The target is the nucleoid-associated protein HND54_04820 from Bacteroidota.

Target sequence: MFGDMMGKLQEMKQKSEEVKNRLDTMSVEADAENGLIKVVCTGNRKITSITIDQSLMADGDKEQLEDLTVLAINRALDKAEKVAEAEMAGIAKGMLPGM

Starting nanobody, numbered sequentially along the chain: DVQLQESGGGSVQAGGSLTLSCTASGLTSIFNLLGWYRQAPGKERELIATIMYNGFTLYKDSVQGRFIITRDNTGDNTKSTVTLQMNRLKPEDTAVYYCNTFDLVSNKETWGQGTRVTVSS

In silico complex, binder last:
Amino acid sequence: MFGDMMGKLQEMKQKSEEVKNRLDTMSVEADAENGLIKVVCTGNRKITSITIDQSLMADGDKEQLEDLTVLAINRALDKAEKVAEAEMAGIAKGMLPGM
Amino acid sequence: DVQLQESGGGSVQAGGSLTLSCTASGLTSIFNLLGWYRQAPGKERELIATIMYNGFTLYKDSVQGRFIITRDNTGDNTKSTVTLQMNRLKPEDTAVYYCNTFDLVSNKETWGQGTRVTVSS
């Protein structure tokens, strides 16, 4: 139907859209301070929730709270990146014989 | 916005080698292709080599085995450098070579300004 190169490009596009849709439905979770701050994001690195334990609010240390929240966010985003890379590997596998 | 910085190119005798480089910055997803098109005088621009974020490559048949595209990703998926090693060059490879990025999901596309490659007999 299409030339070999153009056909593979169209398949890559279709599979990439499927991967993006799957990543949008995934939940990836990370924490900081032994679970006192929890962050959830999608596989596409969109934050969906942040939960901060009440005990951290009692301290009144705004900068510590901010730093721990940044840490939890970055941990969640790093995990999401690894999940996305694993999903992306499936694109090449589906396109190559014997992969 | 994606920005492309191209380097390399020039003139060489048939049988020689040249290396093209392109650094893309401002990438916003892992679904992009990065690669080269070329346009010879009087001909349409054609895709010759492209590489996915995960390293999967496609080559036009006429350059398969002679050209090698590689990709190095950095900066939290926001920056990539691709290198096209062009070996055993032929006069037919004479063209302006354009770095190109194309996002497979958003359809966003960015073109470099072009690098002239001349292969003489």

All structures and binding changes here come from a model's assessment of each predicted interface, and none is measured.

## Variant 1

The Y53N/F56W/L58Y change in CDR2 is predicted to hurt binding. The template, meaning the best design so far, rests F56 on target M12, A92, M95 and L96 and L58 on target K8, L9 and M12, while Y53 only grazes the target. Larger rings may crowd this mostly hydrophobic patch, but the variant cannot be placed reliably, so the cause is uncertain.

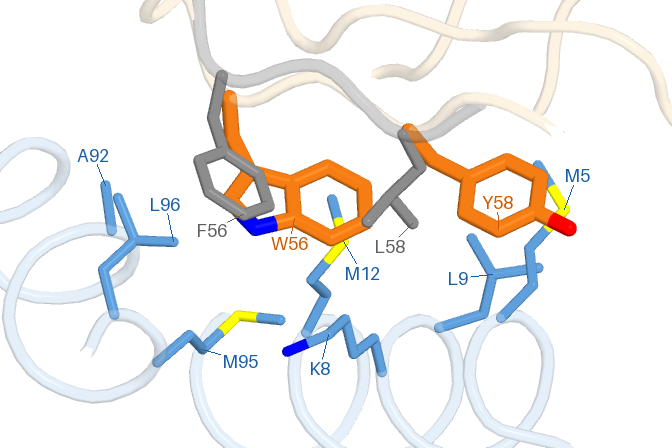
F56W and L58Y overlaid on the template's pose near target M5, L9, M12 and M95, with old side chains gray, new ones orange and target residues blue. The close-ups each come from a single predicted structure, whose polar contacts are dashed; the text follows the consensus of the predictions, so the two can differ.

## Variant 2

Following I30T/F31T in CDR1, the complex is predicted to be less stable. Template I30 lies against target A84 and M88, and F31 spans target S16, V19, K20 and M88. The model finds no convincing arrangement for the variant. Small, polar threonines probably cover this surface poorly.

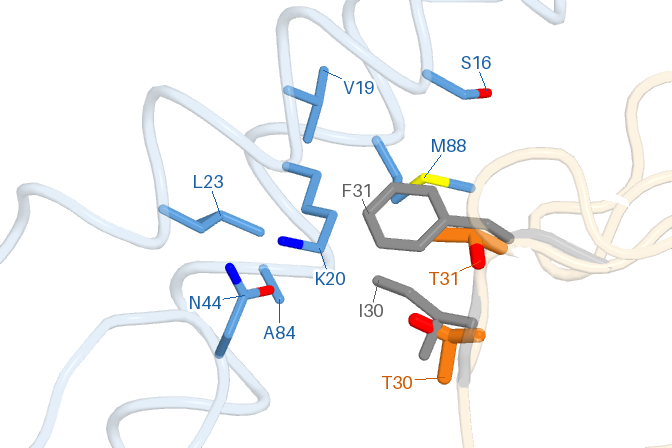
I30T and F31T overlaid on the template's pose beside target V19, K20, A84 and M88.

## Variant 3

Should the binder carry F31L/L58S, its affinity is expected to fall. Leucine is smaller than the ring at 31, and serine gives up the hydrophobic side chain that meets target K8, L9 and M12. Reduced packing is a plausible cause, though the variant's position on the target is unresolved.

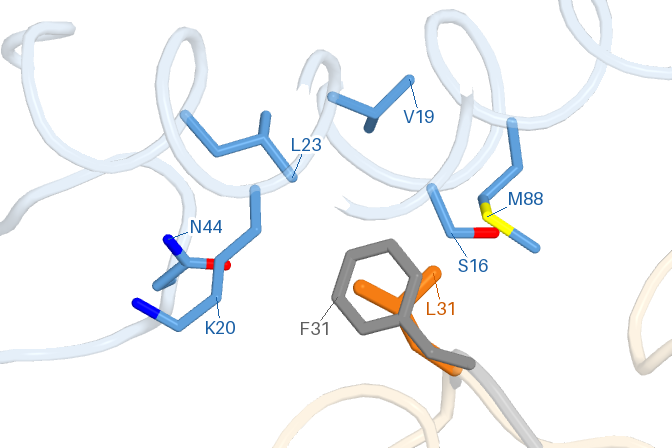
F31L overlaid on the template's pose near target S16, V19, K20 and M88.

## Variant 4

Here I30V/N107Y is examined. Predicted binding is diminished by it. Valine trims the side chain facing target A84 and M88, while tyrosine replaces a CDR3 asparagine that hydrogen-bonds to target K13. A bulky ring may be a poorer partner for that lysine, but no dependable structure emerges to show this.

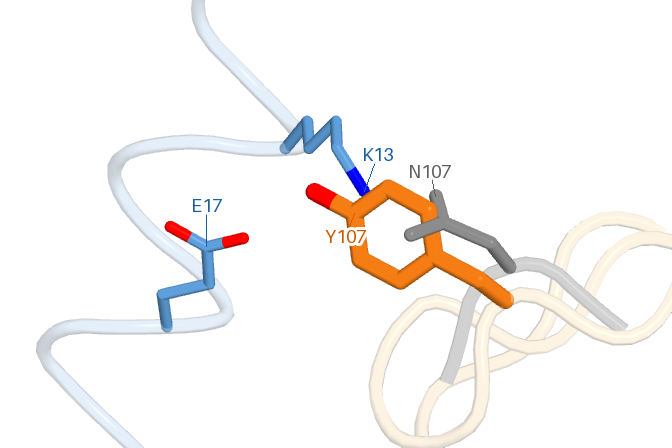
N107Y overlaid on the template's pose beside target K13 and E17.

## Variant 5

Relative to the template, F31L/Y59E/L104F gives an equivalent predicted binder, and the template stays. The binder shifts on the target. L31 moves to target A84, E85 and M88, leaving the S16, V19 and K20 patch that F31 covers. In CDR3, F104 keeps the leucine's contacts with target M12 and S16, trades K13 for M88, and moves its backbone hydrogen bond from K13 to K20. Position 59 skims target M5 either way. Gains and losses appear to cancel.

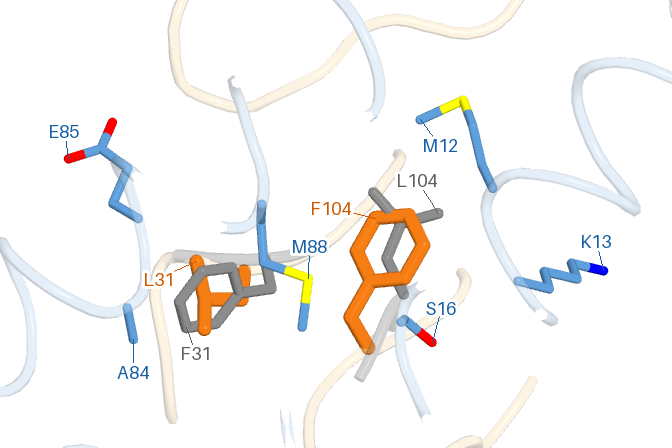
L104F and F31L near target M12, S16, A84 and M88, with the old binder overlaid on the new pose.

## Variant 6

The L33I/F56V/Y59W change is predicted to hurt binding severely, leaving no well-defined complex. Template L33, in CDR1, touches target M12, and Y59 is peripheral. Valine probably cannot span target M12, A92, M95 and L96 as F56 does, although the other substitutions may contribute.

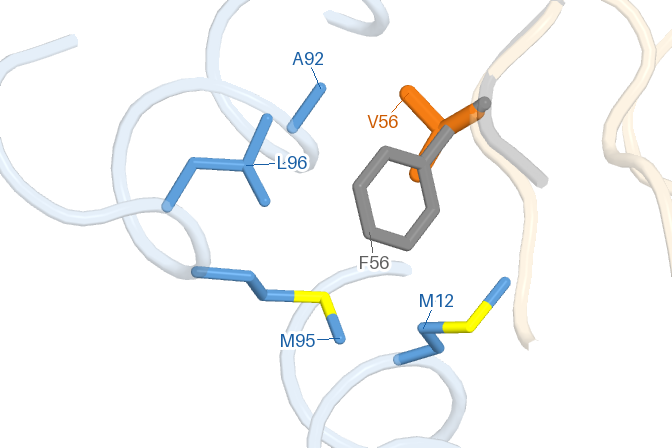
F56V overlaid on the template's pose among target M12, A92, M95 and L96.

## Variant 7

Following F31W/L33S/L104H, the modelled complex is far less stable. Both replaced leucines contact target M12 in the template, and L104 also meets target K13 and S16. Polar replacements may leave the methionine poorly covered, while tryptophan adds bulk at 31. The docking is too uncertain to separate these effects.

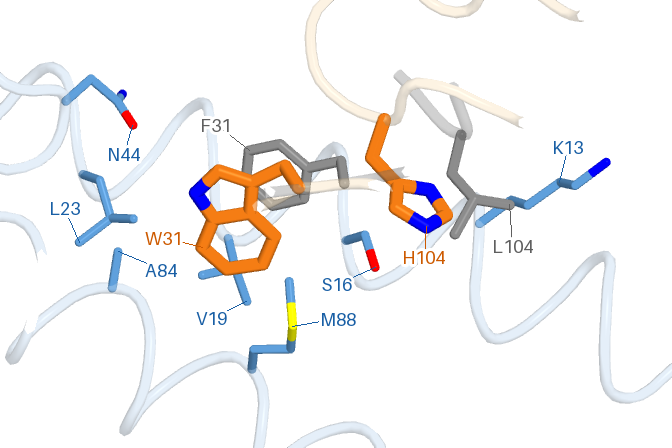
F31W and L104H with target K13, S16, V19 and M88.

## Variant 8

Should the binder carry I30L/N54Y/V105I, its affinity is expected to hold steady, so the template is kept. L30 loosens the contact with target A84 and M88. In CDR2, Y54 exchanges the asparagine's hydrogen bond to the target M88 backbone for one to E85, and leans on both residues. In CDR3, I105 adds target E17 to the valine's S16 and K20. The new contacts may simply offset the losses.

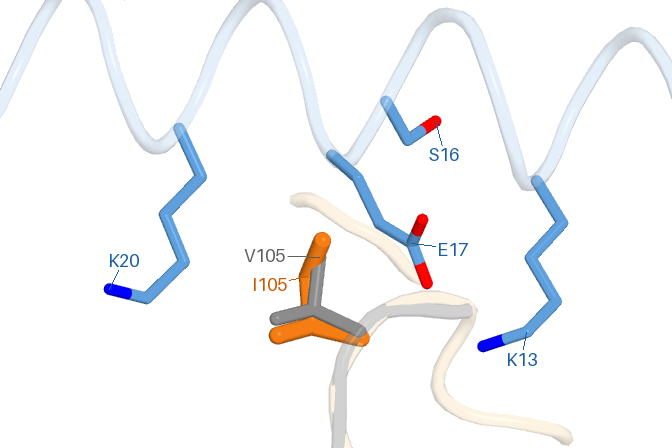
V105I beside target S16, E17 and K20.

## Variant 9

Here Y53N/L104Y/N107W is examined. It diminishes predicted binding, and the model settles on no clear placement. Large rings replace both CDR3 residues that engage target K13, and tryptophan may be ill suited to the hydrogen bond N107 makes. Y53N also shortens a side chain near target E81 and E85, so no single cause stands out.

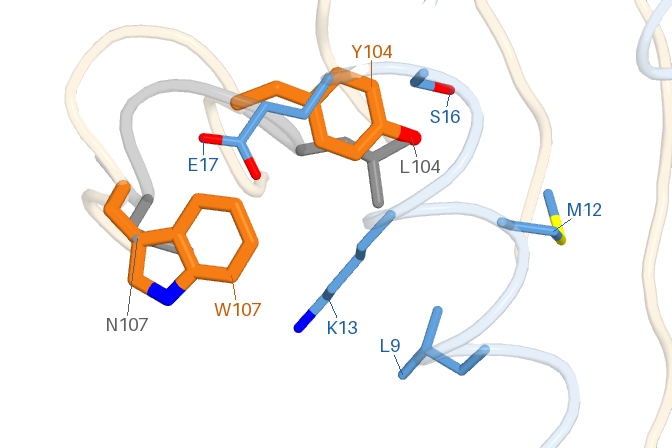
L104Y and N107W near target M12, K13, S16 and E17.

## Variant 10

Compared with the template, L33A/N54W/L104V makes a poorer predicted binder. Neither A33 nor V104 keeps the leucines' contact with target M12, though V104 still meets K13 and S16. W54 rests on target M88 without the former backbone hydrogen bond, and binder F31 loses target S16 and V19. Uncovering M12 is a likely contributor.

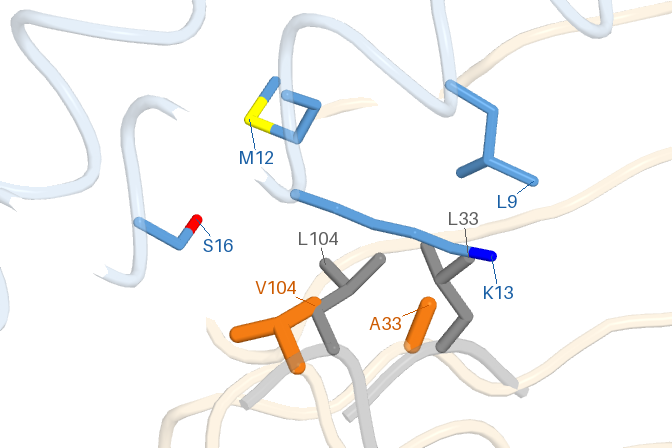
L104V and L33A with target L9, M12, K13 and S16.

## Variant 11

The L33M/V105A change is predicted to weaken binding. Methionine puts a longer, more flexible chain where L33 meets target M12, and alanine removes much of the side chain lying on target S16 and K20. Either could loosen the fit, but the variant's contacts cannot be established.

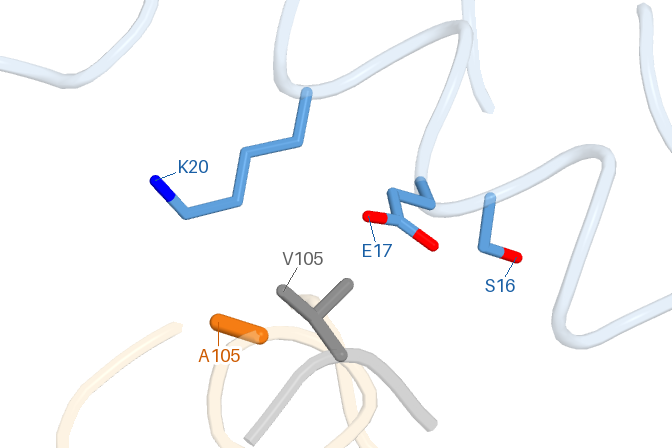
V105A beside target S16, E17 and K20.

## Variant 12

Following N54V/F102L/N107D, the complex is predicted to be more stable, and this variant becomes the template. V54 gives up the hydrogen bond to the target M88 backbone and instead nestles against M88 and A89. In CDR3, L102 reaches target L9, whereas F102 has no lasting contact. D107 turns the hydrogen bond with target K13 into a salt bridge.

Hydrophobic packing and charge pairing plausibly outweigh the losses, which include binder L58's contact with target L9 and L104's backbone hydrogen bond to target K13. The individual contributions are not separated.

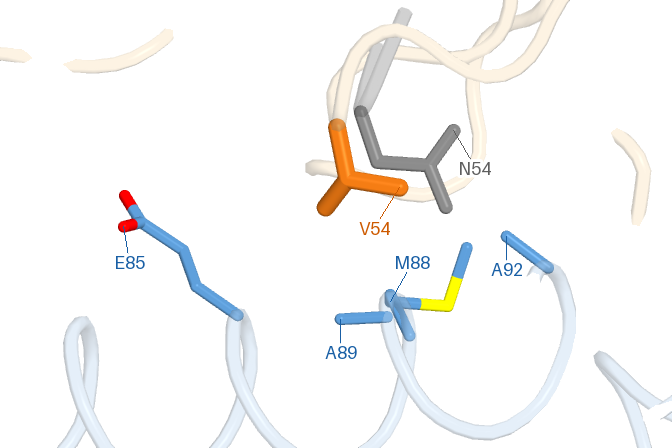
N54V with target E85, M88, A89 and A92.

## Variant 13

Should the binder carry I30V/T57A/E109Q, its affinity is expected to rise, and the template takes on all three. V30 keeps the isoleucine's contacts with target A84 and M88. Positions 57 in CDR2 and 109 in CDR3 make no sustained target contact before or after. Elsewhere, binder M52 gains contact with target M88 and A92, and binder L58 with target M5.

The benefit may be indirect, since the substituted residues' own contacts do not explain it. Valine's compatibility here also makes N107Y the likelier liability in variant 4.

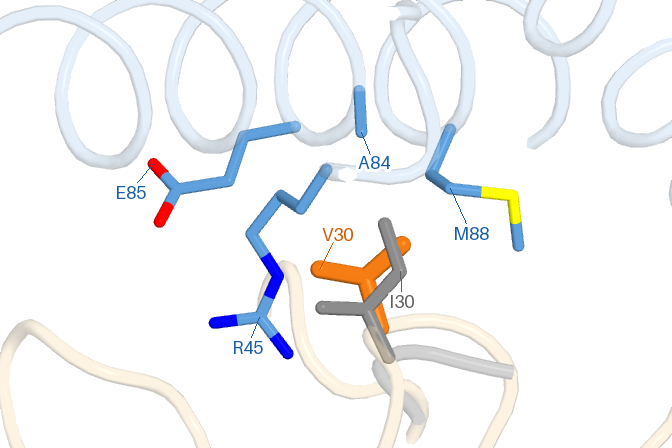
I30V near target R45, A84, E85 and M88.

## Variant 14

Here L33I/S106T is examined. Predicted binding is essentially unaffected, and the template stands. I33 only brushes target L9 and M12, where leucine sits against M12, and binder F56 loses M12 too. Position 106 in CDR3 has no stable contact as either residue. This tolerance of isoleucine suggests that the large drop in variant 6 owes more to F56V or Y59W.

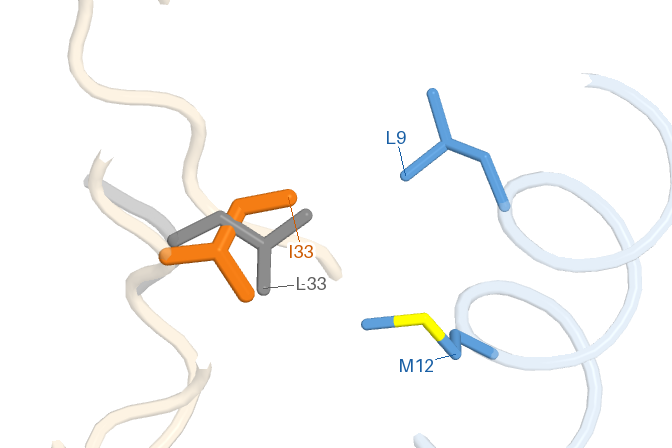
L33I beside target L9 and M12.

## Variant 15

Relative to the template, L33Y/M52W/V105T makes a poorer predicted binder. Y33 leaves target M12 for L9 and K13. In CDR2, W52 keeps target M12 and M88 and adds L9, K13 and S16, but gives up the methionine's I91 and A92. T105 loses the valine's hold on target S16 and scarcely reaches K20. The big rings may displace their neighbours, as binder V30 loses target M88 and F31 loses target S16.

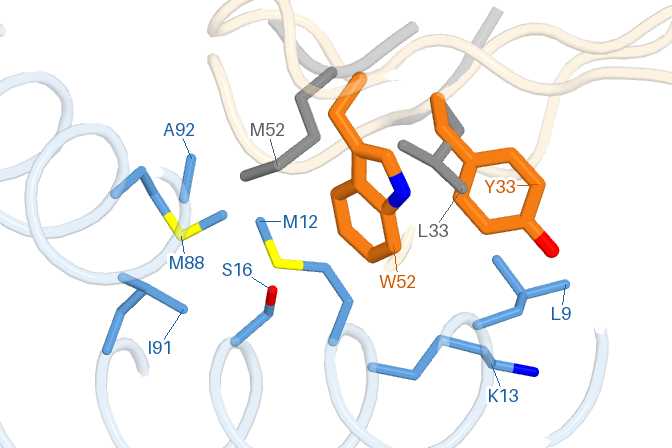
M52W and L33Y among target L9, M12, K13, S16 and M88.

## Variant 16

The T28D/L104E change is predicted to hurt binding. Position 28 in CDR1 keeps its backbone hydrogen bond to target R45, with no added salt bridge. E104 hydrogen-bonds to target S16 but abandons the leucine's packing on M12 and K13, and binder L102 loses target L9. A charged group probably suits this spot less well than leucine or the phenylalanine of variant 5.

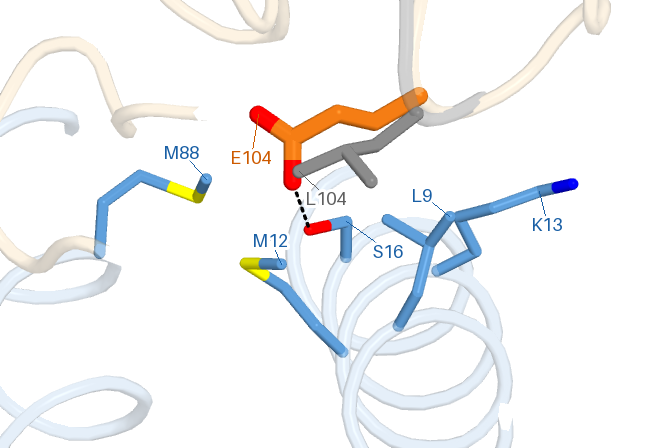
L104E with target M12, K13 and S16.

## Variant 17

Following F31W/F56Y/L58W, the modelled complex is less stable. W31 keeps the phenylalanine's contacts and adds target L23, and W58 adds target A92 to M5, K8 and M12. However, Y56 moves to target A89, A92 and K93, leaving M12, M95 and L96. Binder M52 also loses target M12. Giving up this hydrophobic cluster may cost more than the larger rings gain.

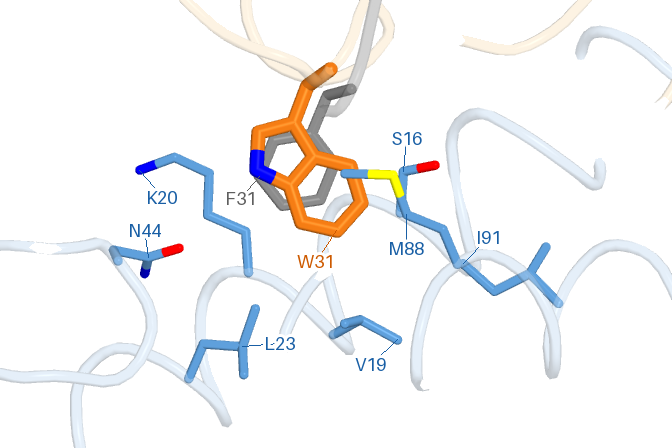
F31W near target S16, V19, K20, L23 and M88.

## Variant 18

Should the binder carry T28N/Y53R, its affinity is expected to rise, and this becomes the new template. Y53 by now hydrogen-bonds to target E81 and lies against E85. R53 keeps that packing and forms salt bridges with both glutamates, while binder framework residue N77 gains a hydrogen bond to E85. N28 loses the backbone hydrogen bond to target R45 and only grazes it. Matching a long, positive side chain to the acidic patch is the likelier source of the gain, though it is not tested alone.

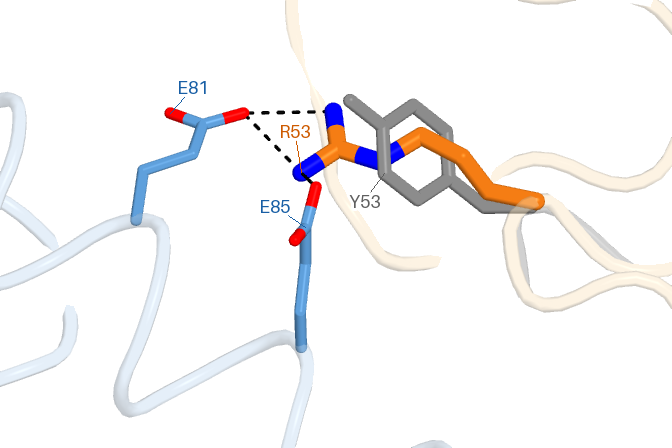
Y53R beside target E81 and E85.

## Variant 19

Here L33I/S106T/K108E is examined. It leaves predicted binding about the same and is not carried forward. I33 again trades leucine's packing on target M12 for a light touch on L9 and M12, and binder F56 again loses M12. Binder N77 swaps its hydrogen bond to target E85 for packing on E81. Positions 106 and 108 make no persistent target contact, which may explain why the charge reversal in CDR3 is tolerated.

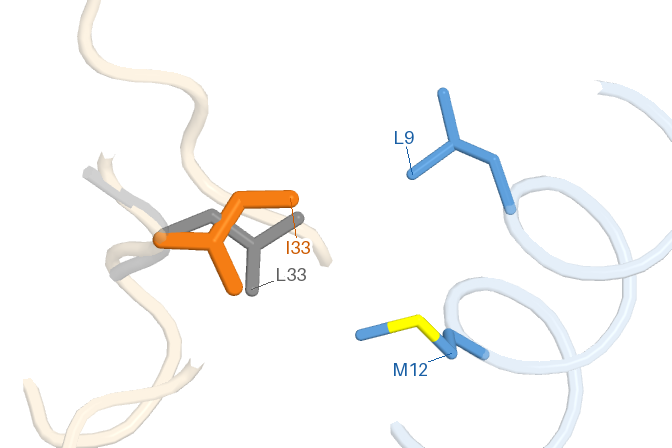
L33I next to target L9 and M12.

## The final design

The best design is variant 18, carrying T28N/I30V/Y53R/N54V/T57A/F102L/N107D/E109Q. It is predicted to bind far better than the starting nanobody, and the model is confident in its interface.

Final sequence: DVQLQESGGGSVQAGGSLTLSCTASGLNSVFNLLGWYRQAPGKERELIATIMRVGFALYKDSVQGRFIITRDNTGDNTKSTVTLQMNRLKPEDTAVYYCNTLDLVSDKQTWGQGTRVTVSS

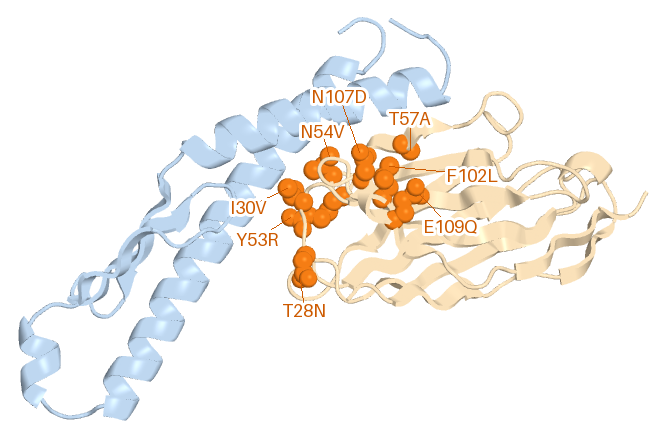
The whole final complex, with the target pale blue, the binder pale orange and side chains that differ from the start as orange spheres.

## What the target wants from a binder

The predictions favor hydrophobic coverage of the target's helices, centred on M12 and M88. Binder L33, M52, F56, L58 and L104 surround target M12, with F56 extending to A92, M95 and L96. Binder V30, F31, M52 and V54 cover target M88, and F31 and V105 meet S16 and K20. Binder L102 reaches target L9, and framework L47 joins L58 on M5. Phenylalanine at 31 and 56 and medium-sized nonpolar side chains elsewhere are the favored combination.

Around this core, the predictions favor complementary charges: arginine at binder 53 for target E81 and E85, and aspartate at binder 107 for target K13.

Conservative changes such as L33I and V105I appear tolerated. The modelled outcomes argue against small or polar replacements in the hydrophobic core, against replacing F56, and against large rings at 33, 52, 58 or 107. Every variant combines substitutions, so these preferences are inferred from groups of changes.